# Shaping a nanobody against a Trueperella DUF3263 protein

The target is a DUF3263 domain-containing protein from Trueperella, and the sequence used may be one domain of it. The site is a mostly helical surface where acidic side chains and arginines lie among a few hydrophobic residues.

Target: MTELERTILRIERGWWHLGATRDQAIRGELGMSPSKYYMLLSRMLDSERVWRADPVLVDRLRRLREGRLAERRSGEE

Starting nanobody (VHH): QVKLQESGGGLVQPGGSLRLSCASSVPLSSLTTTGWYRQAPGKQRELVAGIIGPSATGYADSVKGRFTISRDDAKNTVFLQMNSLTTEDTAVYYCNAQERVRGSLKFYWGQGTQVTVSS

Computed backbone of the complex, before any changes:
Amino acid sequence: MTELERTILRIERGWWHLGATRDQAIRGELGMSPSKYYMLLSRMLDSERVWRADPVLVDRLRRLREGRLAERRSGEE
Amino acid sequence: QVKLQESGGGLVQPGGSLRLSCASSVPLSSLTTTGWYRQAPGKQRELVAGIIGPSATGYADSVKGRFTISRDDAKNTVFLQMNSLTTEDTAVYYCNAQERVRGSLKFYWGQGTQVTVSS
């Protein structure tokens, strides 16, 4: 797994400790637009290689993607 | 399409054990992730345990050391052994399977089996 991929997972694991919103945490940690971030995250979630690195987190995120249309603002469980 | 049939749920005392089974209508080798989720009243459905291939397992922190996921490819069945159960483990447990179809993951769910841990 790349350092970028590790950082993206770290943000998803606990972004609420990094900023008031997920978008703020993304900009602060990566200097990346949220649009680009969510595109990368979606591709990462389809990867068995990435799942092996953090299965519980990746499966949670896959489920949220499946059932949520507004996941950009809501990492809600 | 993948069909999943769960069994093994029930009522058990704290400290007791249960073993859940999930029979798959397809070979487990044709799936990516298989595993178990649970949903307690008033809570979101959460992953309990997952497995890819024979050895890549993952567990929620709250069940590590007490629950074991395994699979028997000859029987197309995934198991969850649950030991040292507490009332906090009370939930509906769902079998889940994920299949890669033309570059996308497709999710399949069982009907759920109730596990109740009560003195």

Residues are numbered sequentially along each chain, not by an antibody scheme. Every structure and every effect on binding here is computed, not measured. Each variant is made from, and compared with, the best design so far, called the incumbent. The first incumbent is the starting nanobody, which the modelling cannot place reliably on the target.

## p.Ile52Val/p.Phe107Gln

Is p.Ile52Val/p.Phe107Gln worth making in the binder? Probably not; binding is predicted to fall. The substitutions shorten a hydrophobic side chain in CDR2 and trade a CDR3 ring for a polar amide. Neither design docks convincingly, so contacts cannot explain the decline, and the incumbent stays.

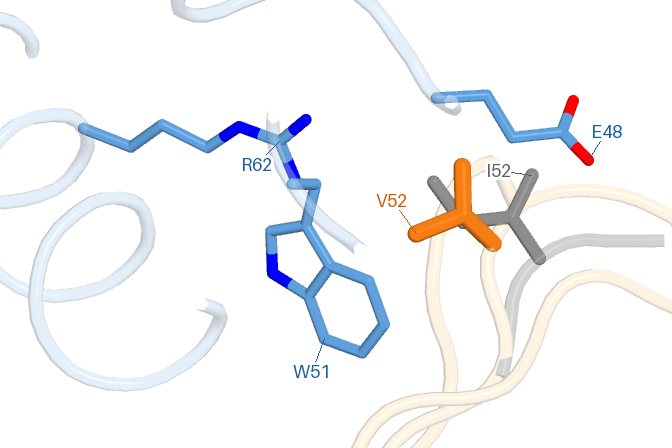
The p.Ile52Val substitution near target Glu48, Trp51 and Arg62, with the old side chain gray, the new one orange and target residues blue. These views use one predicted model apiece and draw its polar contacts as dashes; the discussion ignores those that don't recur across predictions.

## p.Ile52Leu

Judge the p.Ile52Leu variant: does predicted binding drop? No, it holds about steady. Leucine is an isomer of isoleucine, so this CDR2 position keeps its size and hydrophobicity. The placement remains uncertain, and the substitution is not kept.

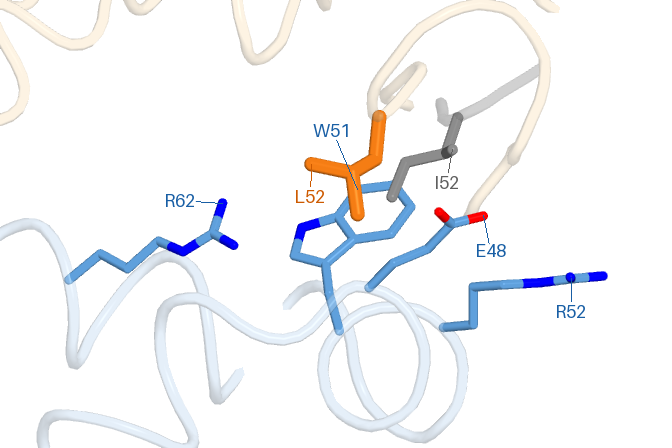
The p.Ile52Leu substitution with target Glu48, Trp51, Arg52 and Arg62.

## p.Gly50Ser/p.Ile51Ser/p.Ala56Val

Is binding preserved in the p.Gly50Ser/p.Ile51Ser/p.Ala56Val variant? No, it is predicted to be reduced. Two small CDR2 residues grow, and a hydrophobic one turns polar. With no dependable model of either complex, none can be singled out, and all are dropped.

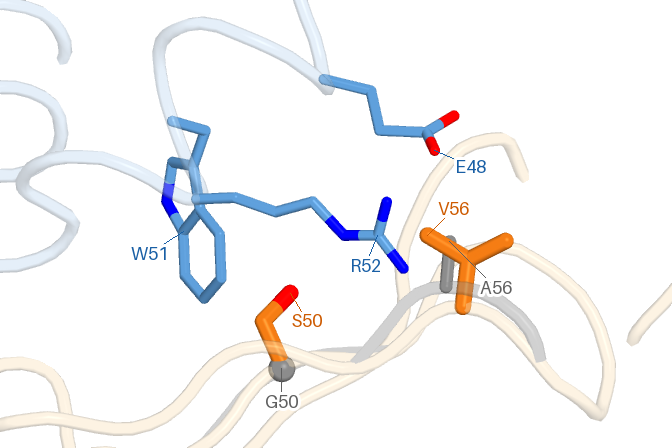
The p.Gly50Ser and p.Ala56Val substitutions near target Glu48, Trp51 and Arg52.

## p.Thr57Ile/p.Phe107Ile

Would p.Thr57Ile/p.Phe107Ile be expected to bind less well than the incumbent? Yes, weaker binding is predicted. CDR2 loses a hydroxyl and CDR3 an aromatic ring, both to isoleucine. The interface is still unresolved, which leaves the cause open, and the incumbent stands.

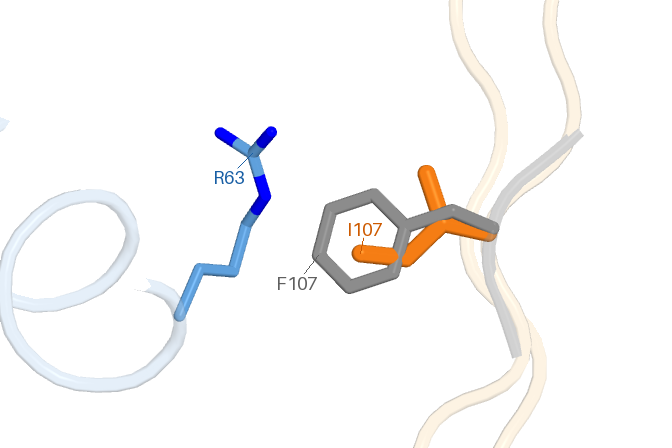
The p.Phe107Ile substitution with target Arg63.

## p.Gln98Met/p.Arg100Ser

Would p.Gln98Met/p.Arg100Ser be a stronger or a weaker candidate? Weaker, the prediction suggests. CDR3 gives up an amide and a positive charge, either of which could be useful on a charged surface, but there are no trustworthy contacts to confirm this. Both original residues stay.

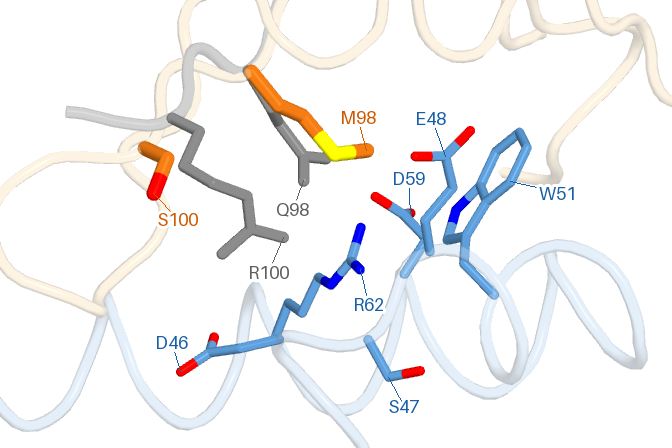
The p.Gln98Met and p.Arg100Ser substitutions with target Asp46, Asp59 and Arg62.

## p.Ile52Phe/p.Ser55Asp

Is binding worse or better with p.Ile52Phe/p.Ser55Asp? Better, by prediction, and the nanobody now settles into a credible position. In CDR2, Phe52 rests against target Ser47, Glu48, Trp51 and Arg62. A broad ring suits the flat face of a tryptophan and may provide an anchor that aliphatic side chains do not.

The binder's Asp55 lies close to target Glu48, a pairing of like charges that would ordinarily repel. The two substitutions arrive together, so their shares are unknown. Both pass into the new incumbent.

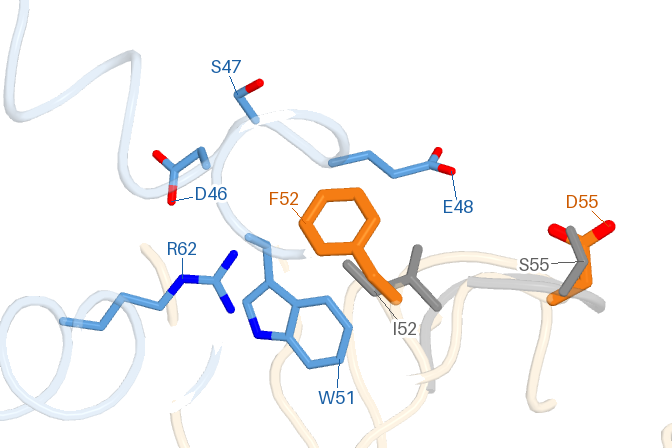
The p.Ile52Phe and p.Ser55Asp substitutions with target Ser47, Glu48, Trp51 and Arg62.

## p.Ala56Phe

Is p.Ala56Phe worth adding? Probably not; a loss of binding is predicted. The binder's Ala56, in CDR2, tucks against target Glu48 and Arg52, whereas the phenylalanine variant cannot be placed reliably. The space probably suits a methyl group but not a ring, and alanine stays.

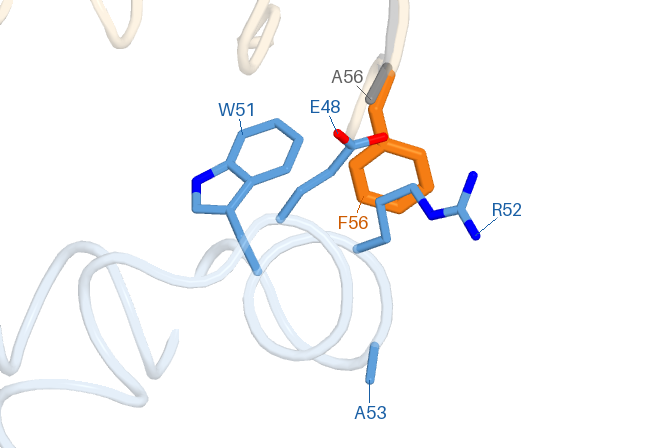
The p.Ala56Phe substitution, laid onto the earlier design's pose, with target Glu48, Trp51 and Arg52.

## p.Phe107Leu

Judge the p.Phe107Leu variant: does predicted binding drop? Yes, it drops. Phe107 in the binder's CDR3 lies against target Arg62, Arg63 and Glu66, and with leucine the docking becomes uncertain. An aromatic face can pair with arginine's flat, charged group, so hydrophobicity alone may not be enough here. Phenylalanine is retained.

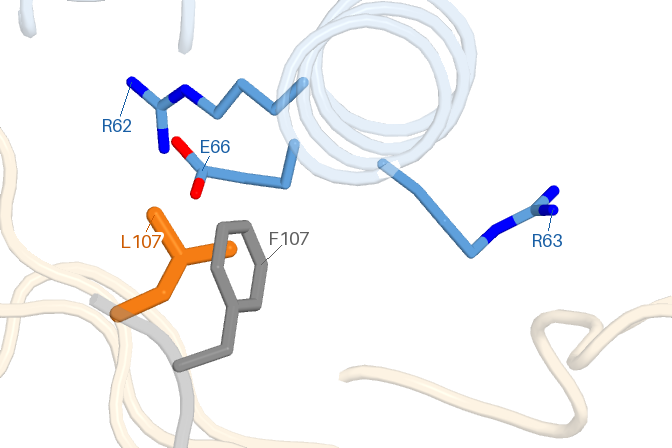
The p.Phe107Leu substitution with target Arg62, Arg63 and Glu66.

## p.Ser104Gly

Is binding preserved in the p.Ser104Gly variant? Preserved and improved, according to the prediction. Ser104 in CDR3 has no lasting contact with the target, and glycine only grazes target Arg65. So light a touch hardly explains the gain; glycine may instead let the loop bend more comfortably. This variant becomes the incumbent.

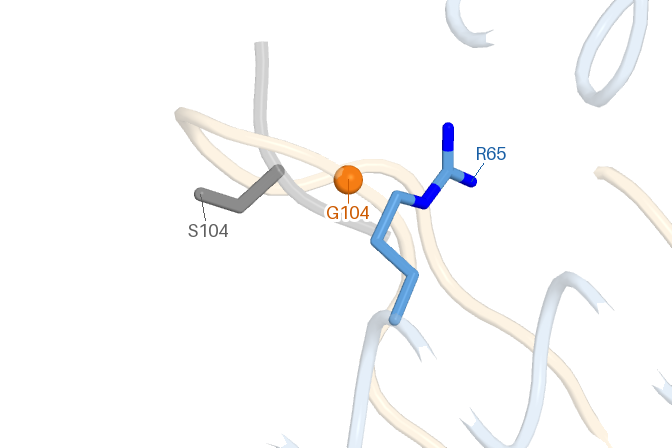
The p.Ser104Gly substitution with target Arg65.

## p.Ala56Pro/p.Arg100Trp/p.Leu105Val

Is p.Ala56Pro/p.Arg100Trp/p.Leu105Val predicted to bind less well than the incumbent? Yes, much weaker binding is expected. In the incumbent, Ala56 meets target Glu48 and Arg52, Arg100 forms a salt bridge with target Asp46, and Leu105 leans on target Arg62.

The variant has no dependable placement. Proline constrains the backbone, tryptophan cannot form the salt bridge and valine has less reach, so any of them could contribute. None is kept.

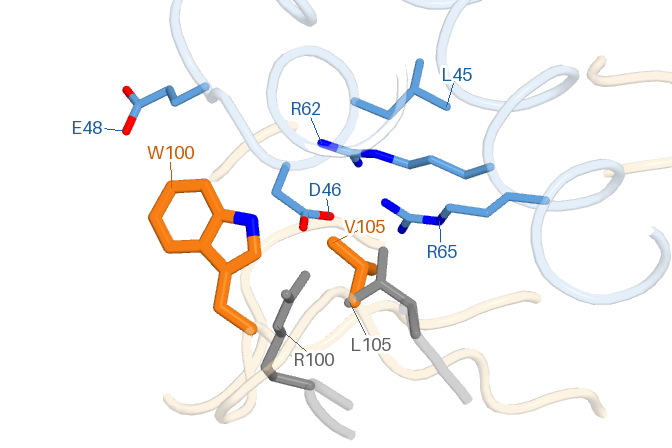
The p.Arg100Trp and p.Leu105Val substitutions with target Asp46, Arg62 and Arg65.

## p.Thr33Ile

Would p.Thr33Ile be a stronger or a weaker candidate? Much weaker, it seems from the prediction. Thr33 in the binder's CDR1 hydrogen-bonds to target Arg62. Isoleucine lacks the hydroxyl, and the complex is no longer well defined. In this incumbent, apparently, nothing makes up for the lost bond, so threonine stays.

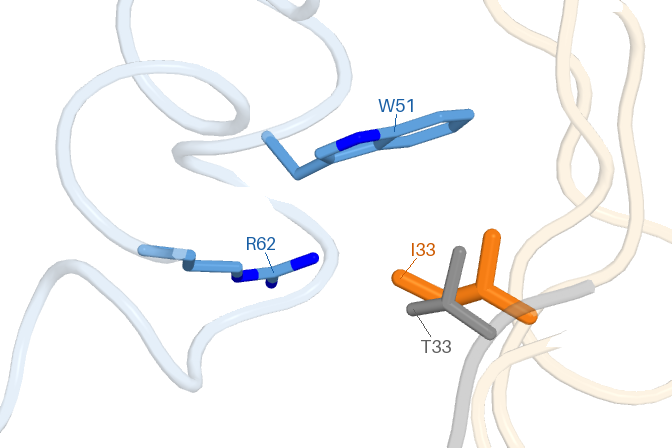
The p.Thr33Ile substitution with target Trp51 and Arg62.

## p.Gly50Leu/p.Leu105Gln

Is binding worse or better with p.Gly50Leu/p.Leu105Gln? Far worse, as modelled. The binder's Gly50 just brushes target Trp51, and its Leu105 rests on target Arg62; the variant fails to dock convincingly. Leucine may crowd the tryptophan, but the pair does not separate that effect from the glutamine's. The incumbent is unchanged.

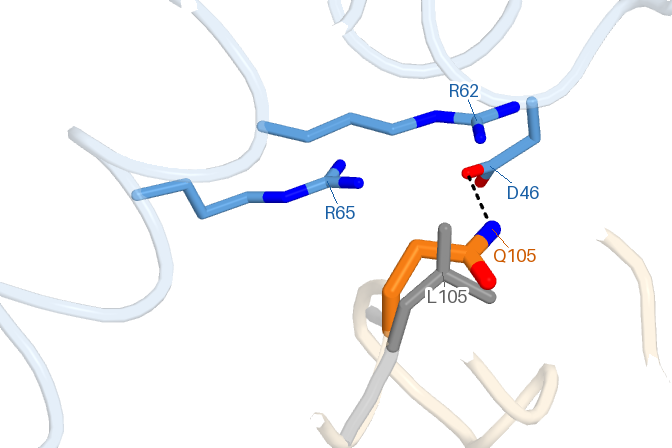
The p.Leu105Gln substitution with target Asp46, Arg62 and Arg65.

## p.Ala56Ser

Is p.Ala56Ser worth making? Not for binding; little change is expected. Serine keeps alanine's contacts with target Glu48 and Arg52 and adds a hydrogen bond to Glu48. That bond may only repay the cost of taking both groups away from water. The position seems to accept a small side chain, polar or not, and alanine remains.

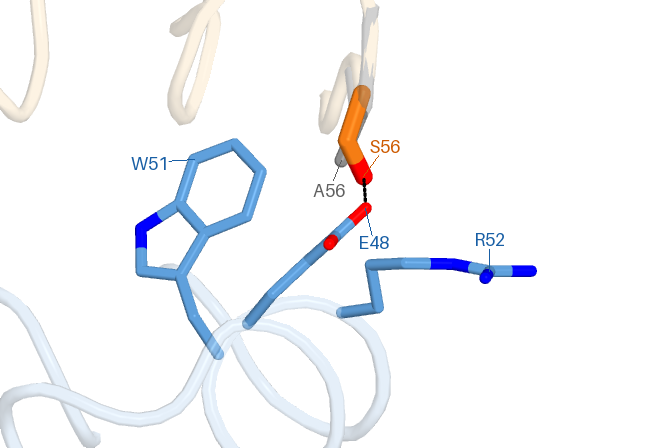
The p.Ala56Ser substitution with target Glu48, Trp51 and Arg52.

## p.Thr33Ile/p.Ile51Leu/p.Leu105Gln

Judge the p.Thr33Ile/p.Ile51Leu/p.Leu105Gln variant: does predicted binding drop? No, it climbs sharply. Ile33 gives up threonine's hydrogen bond but fits against target Trp51 and Arg62. The binder's Leu51, like the isoleucine before it, only skims target Trp51. Gln105 keeps leucine's contact with target Arg62 and adds hydrogen bonds to that residue's backbone and to target Arg65.

Elsewhere, the backbone of binder Ala56 gains a hydrogen bond to target Trp51, while binder Leu47 loses contact with target Pro55.

Isoleucine at 33 fares badly alone, as does glutamine at 105 alongside Leu50, so context evidently matters. Perhaps Gln105 takes over the polar role around target Arg62 and frees position 33 for hydrophobic contact, though no single substitution can claim the gain. All three enter the incumbent.

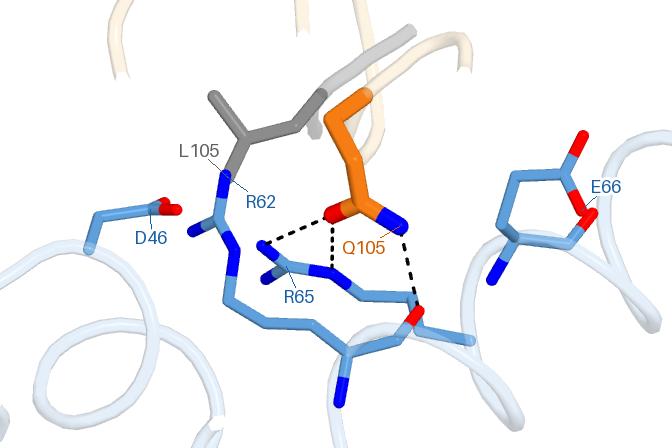
The p.Leu105Gln substitution with target Asp46, Arg62, Arg65 and Glu66.

## p.Ile33Thr/p.Tyr59Thr/p.Gly104Pro

Is binding preserved in the p.Ile33Thr/p.Tyr59Thr/p.Gly104Pro variant? No, a large reduction is predicted. The incumbent's Ile33 sits against target Trp51 and Arg62, its Tyr59 brushes target Pro55 and Val56, and its Gly104 grazes target Arg65 and Leu69. The variant has no reliable position. Smaller side chains or a stiffened CDR3 could be responsible, and the set is discarded.

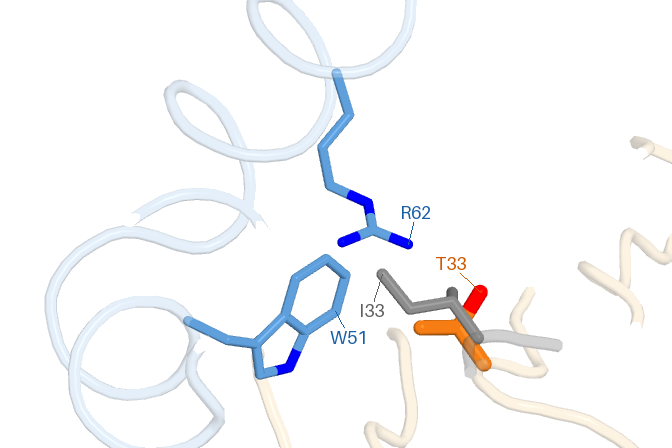
The p.Ile33Thr substitution with target Trp51 and Arg62.

## p.Gly104Ser/p.Gln105Leu

Would p.Gly104Ser/p.Gln105Leu be expected to bind less well than the incumbent? Yes, far weaker binding is predicted. Both CDR3 positions revert to their starting residues. Ser104 loses the light contact with target Arg65 and Leu69, and Leu105 still touches target Arg62 but cannot make glutamine's hydrogen bonds.

Other loops are affected too: Ile33 parts from target Arg62, Asp55 loses a salt bridge it has in the incumbent with target Arg52, and Ala56 loses its backbone bond to target Trp51. The Gly104 and Gln105 pair seems to help seat the whole nanobody, and it stays.

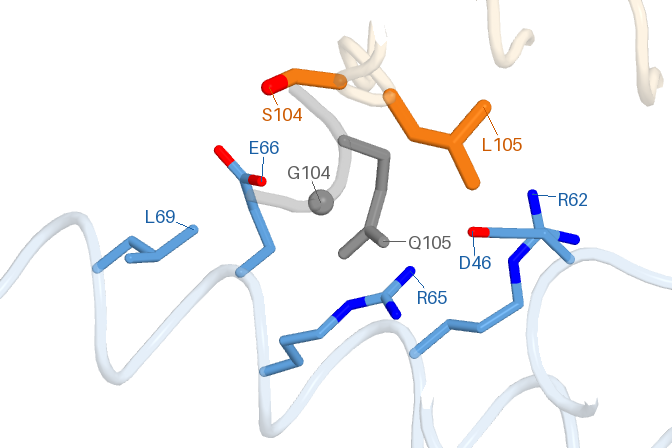
The p.Gly104Ser and p.Gln105Leu substitutions with target Arg62, Arg65 and Leu69.

## p.Phe52Leu/p.Tyr59Asn/p.Phe107Met

Would p.Phe52Leu/p.Tyr59Asn/p.Phe107Met be a stronger or a weaker candidate? Much weaker, the modelling suggests. The incumbent's Phe52 spans target Asp46, Ser47, Glu48 and Trp51, while leucine reaches only the last two. Asn59 still brushes target Pro55 but no longer Val56, and Met107 keeps phenylalanine's partners, target Arg62, Arg63 and Glu66.

Binder Leu47 regains target Pro55, and Asp55 escapes the like charge of target Glu48. However, Asp55 also loses its salt bridge to target Arg52, and Ala56 its backbone bond to target Trp51. Removing the rings plausibly unseats CDR2, though the blame cannot be divided. The incumbent holds.

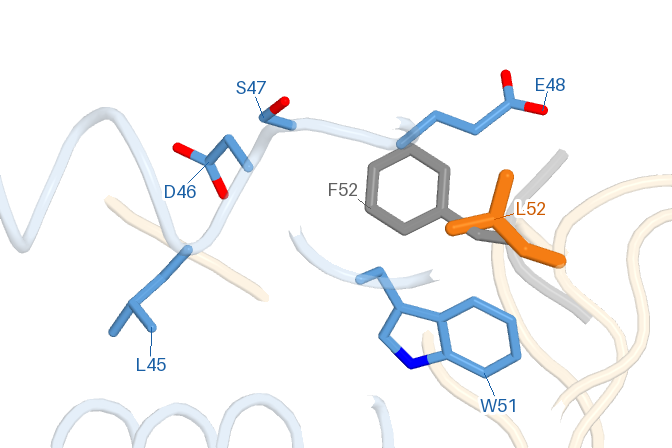
The p.Phe52Leu substitution with target Asp46, Ser47, Glu48 and Trp51.

## p.Gln105Tyr

Is binding worse or better with p.Gln105Tyr? Worse, by prediction. Tyrosine lies against target Asp46, Arg62 and Arg65 and hydrogen-bonds to Asp46, which binder Arg100 now also presses against. Gone are glutamine's hydrogen bonds to the target's Arg62 backbone and Arg65. Those bonds appear to matter more than broader contact, and glutamine stays.

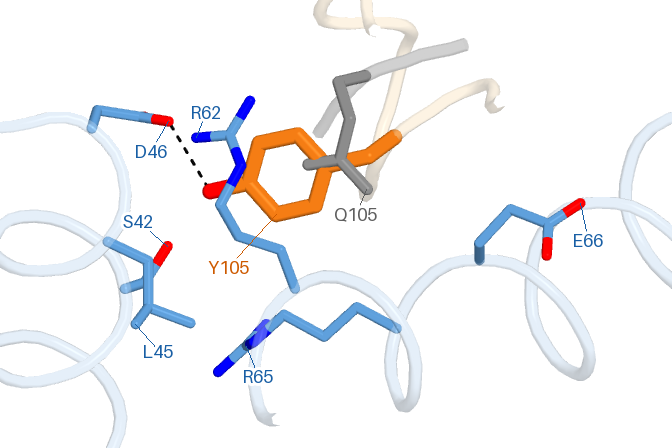
The p.Gln105Tyr substitution with target Asp46, Arg62 and Arg65.

## The resulting design

The best design carries p.Thr33Ile/p.Ile51Leu/p.Ile52Phe/p.Ser55Asp/p.Ser104Gly/p.Leu105Gln. It is predicted to bind far better than the starting nanobody, and its modelled interface is confident.

Final sequence: QVKLQESGGGLVQPGGSLRLSCASSVPLSSLTITGWYRQAPGKQRELVAGLFGPDATGYADSVKGRFTISRDDAKNTVFLQMNSLTTEDTAVYYCNAQERVRGGQKFYWGQGTQVTVSS

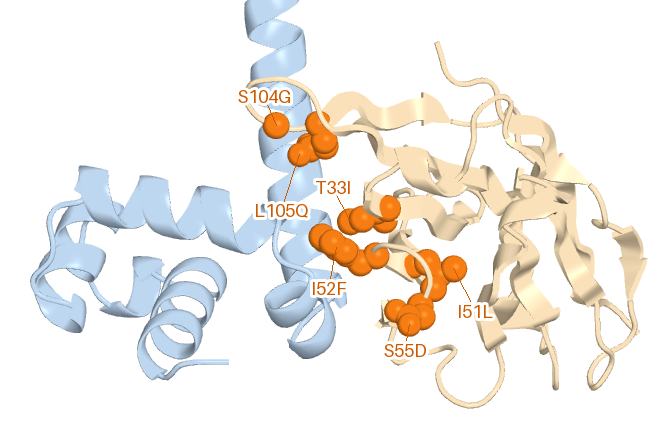
The whole final complex, with the target pale blue, the binder pale orange and side chains that differ from the start as orange spheres.

## What this target wants from a binder

The predictions favor a binder that covers target Trp51 and surrounds target Arg62. They prefer aromatic rings at binder positions 52, against Trp51 and its neighbours, and 107, against Arg62, Arg63 and Glu66. In CDR3 they favor a flexible glycine at 104 and a hydrogen-bonding glutamine at 105. Isoleucine at 33 is favored in company with Leu51 and Gln105, but not alone.

Polar contacts complete the modelled interface. Binder Arg100 pairs with target Asp46, and binder Asp55 with target Arg52 despite the nearby Glu48. Binder Gln98 hydrogen-bonds to target Arg62. In the framework, which no variant tests, Tyr37 and Leu47 meet target Asp59, and the Arg45 backbone bonds to target Arg63.

The predictions argue against bulk at binder position 56, where alanine or serine suffices, against leucine at 107 and against tyrosine at 105. On the weaker evidence of combined substitutions, they also discourage enlarging Gly50, shrinking Phe52, removing the charge at 100 and placing proline at 56 or 104.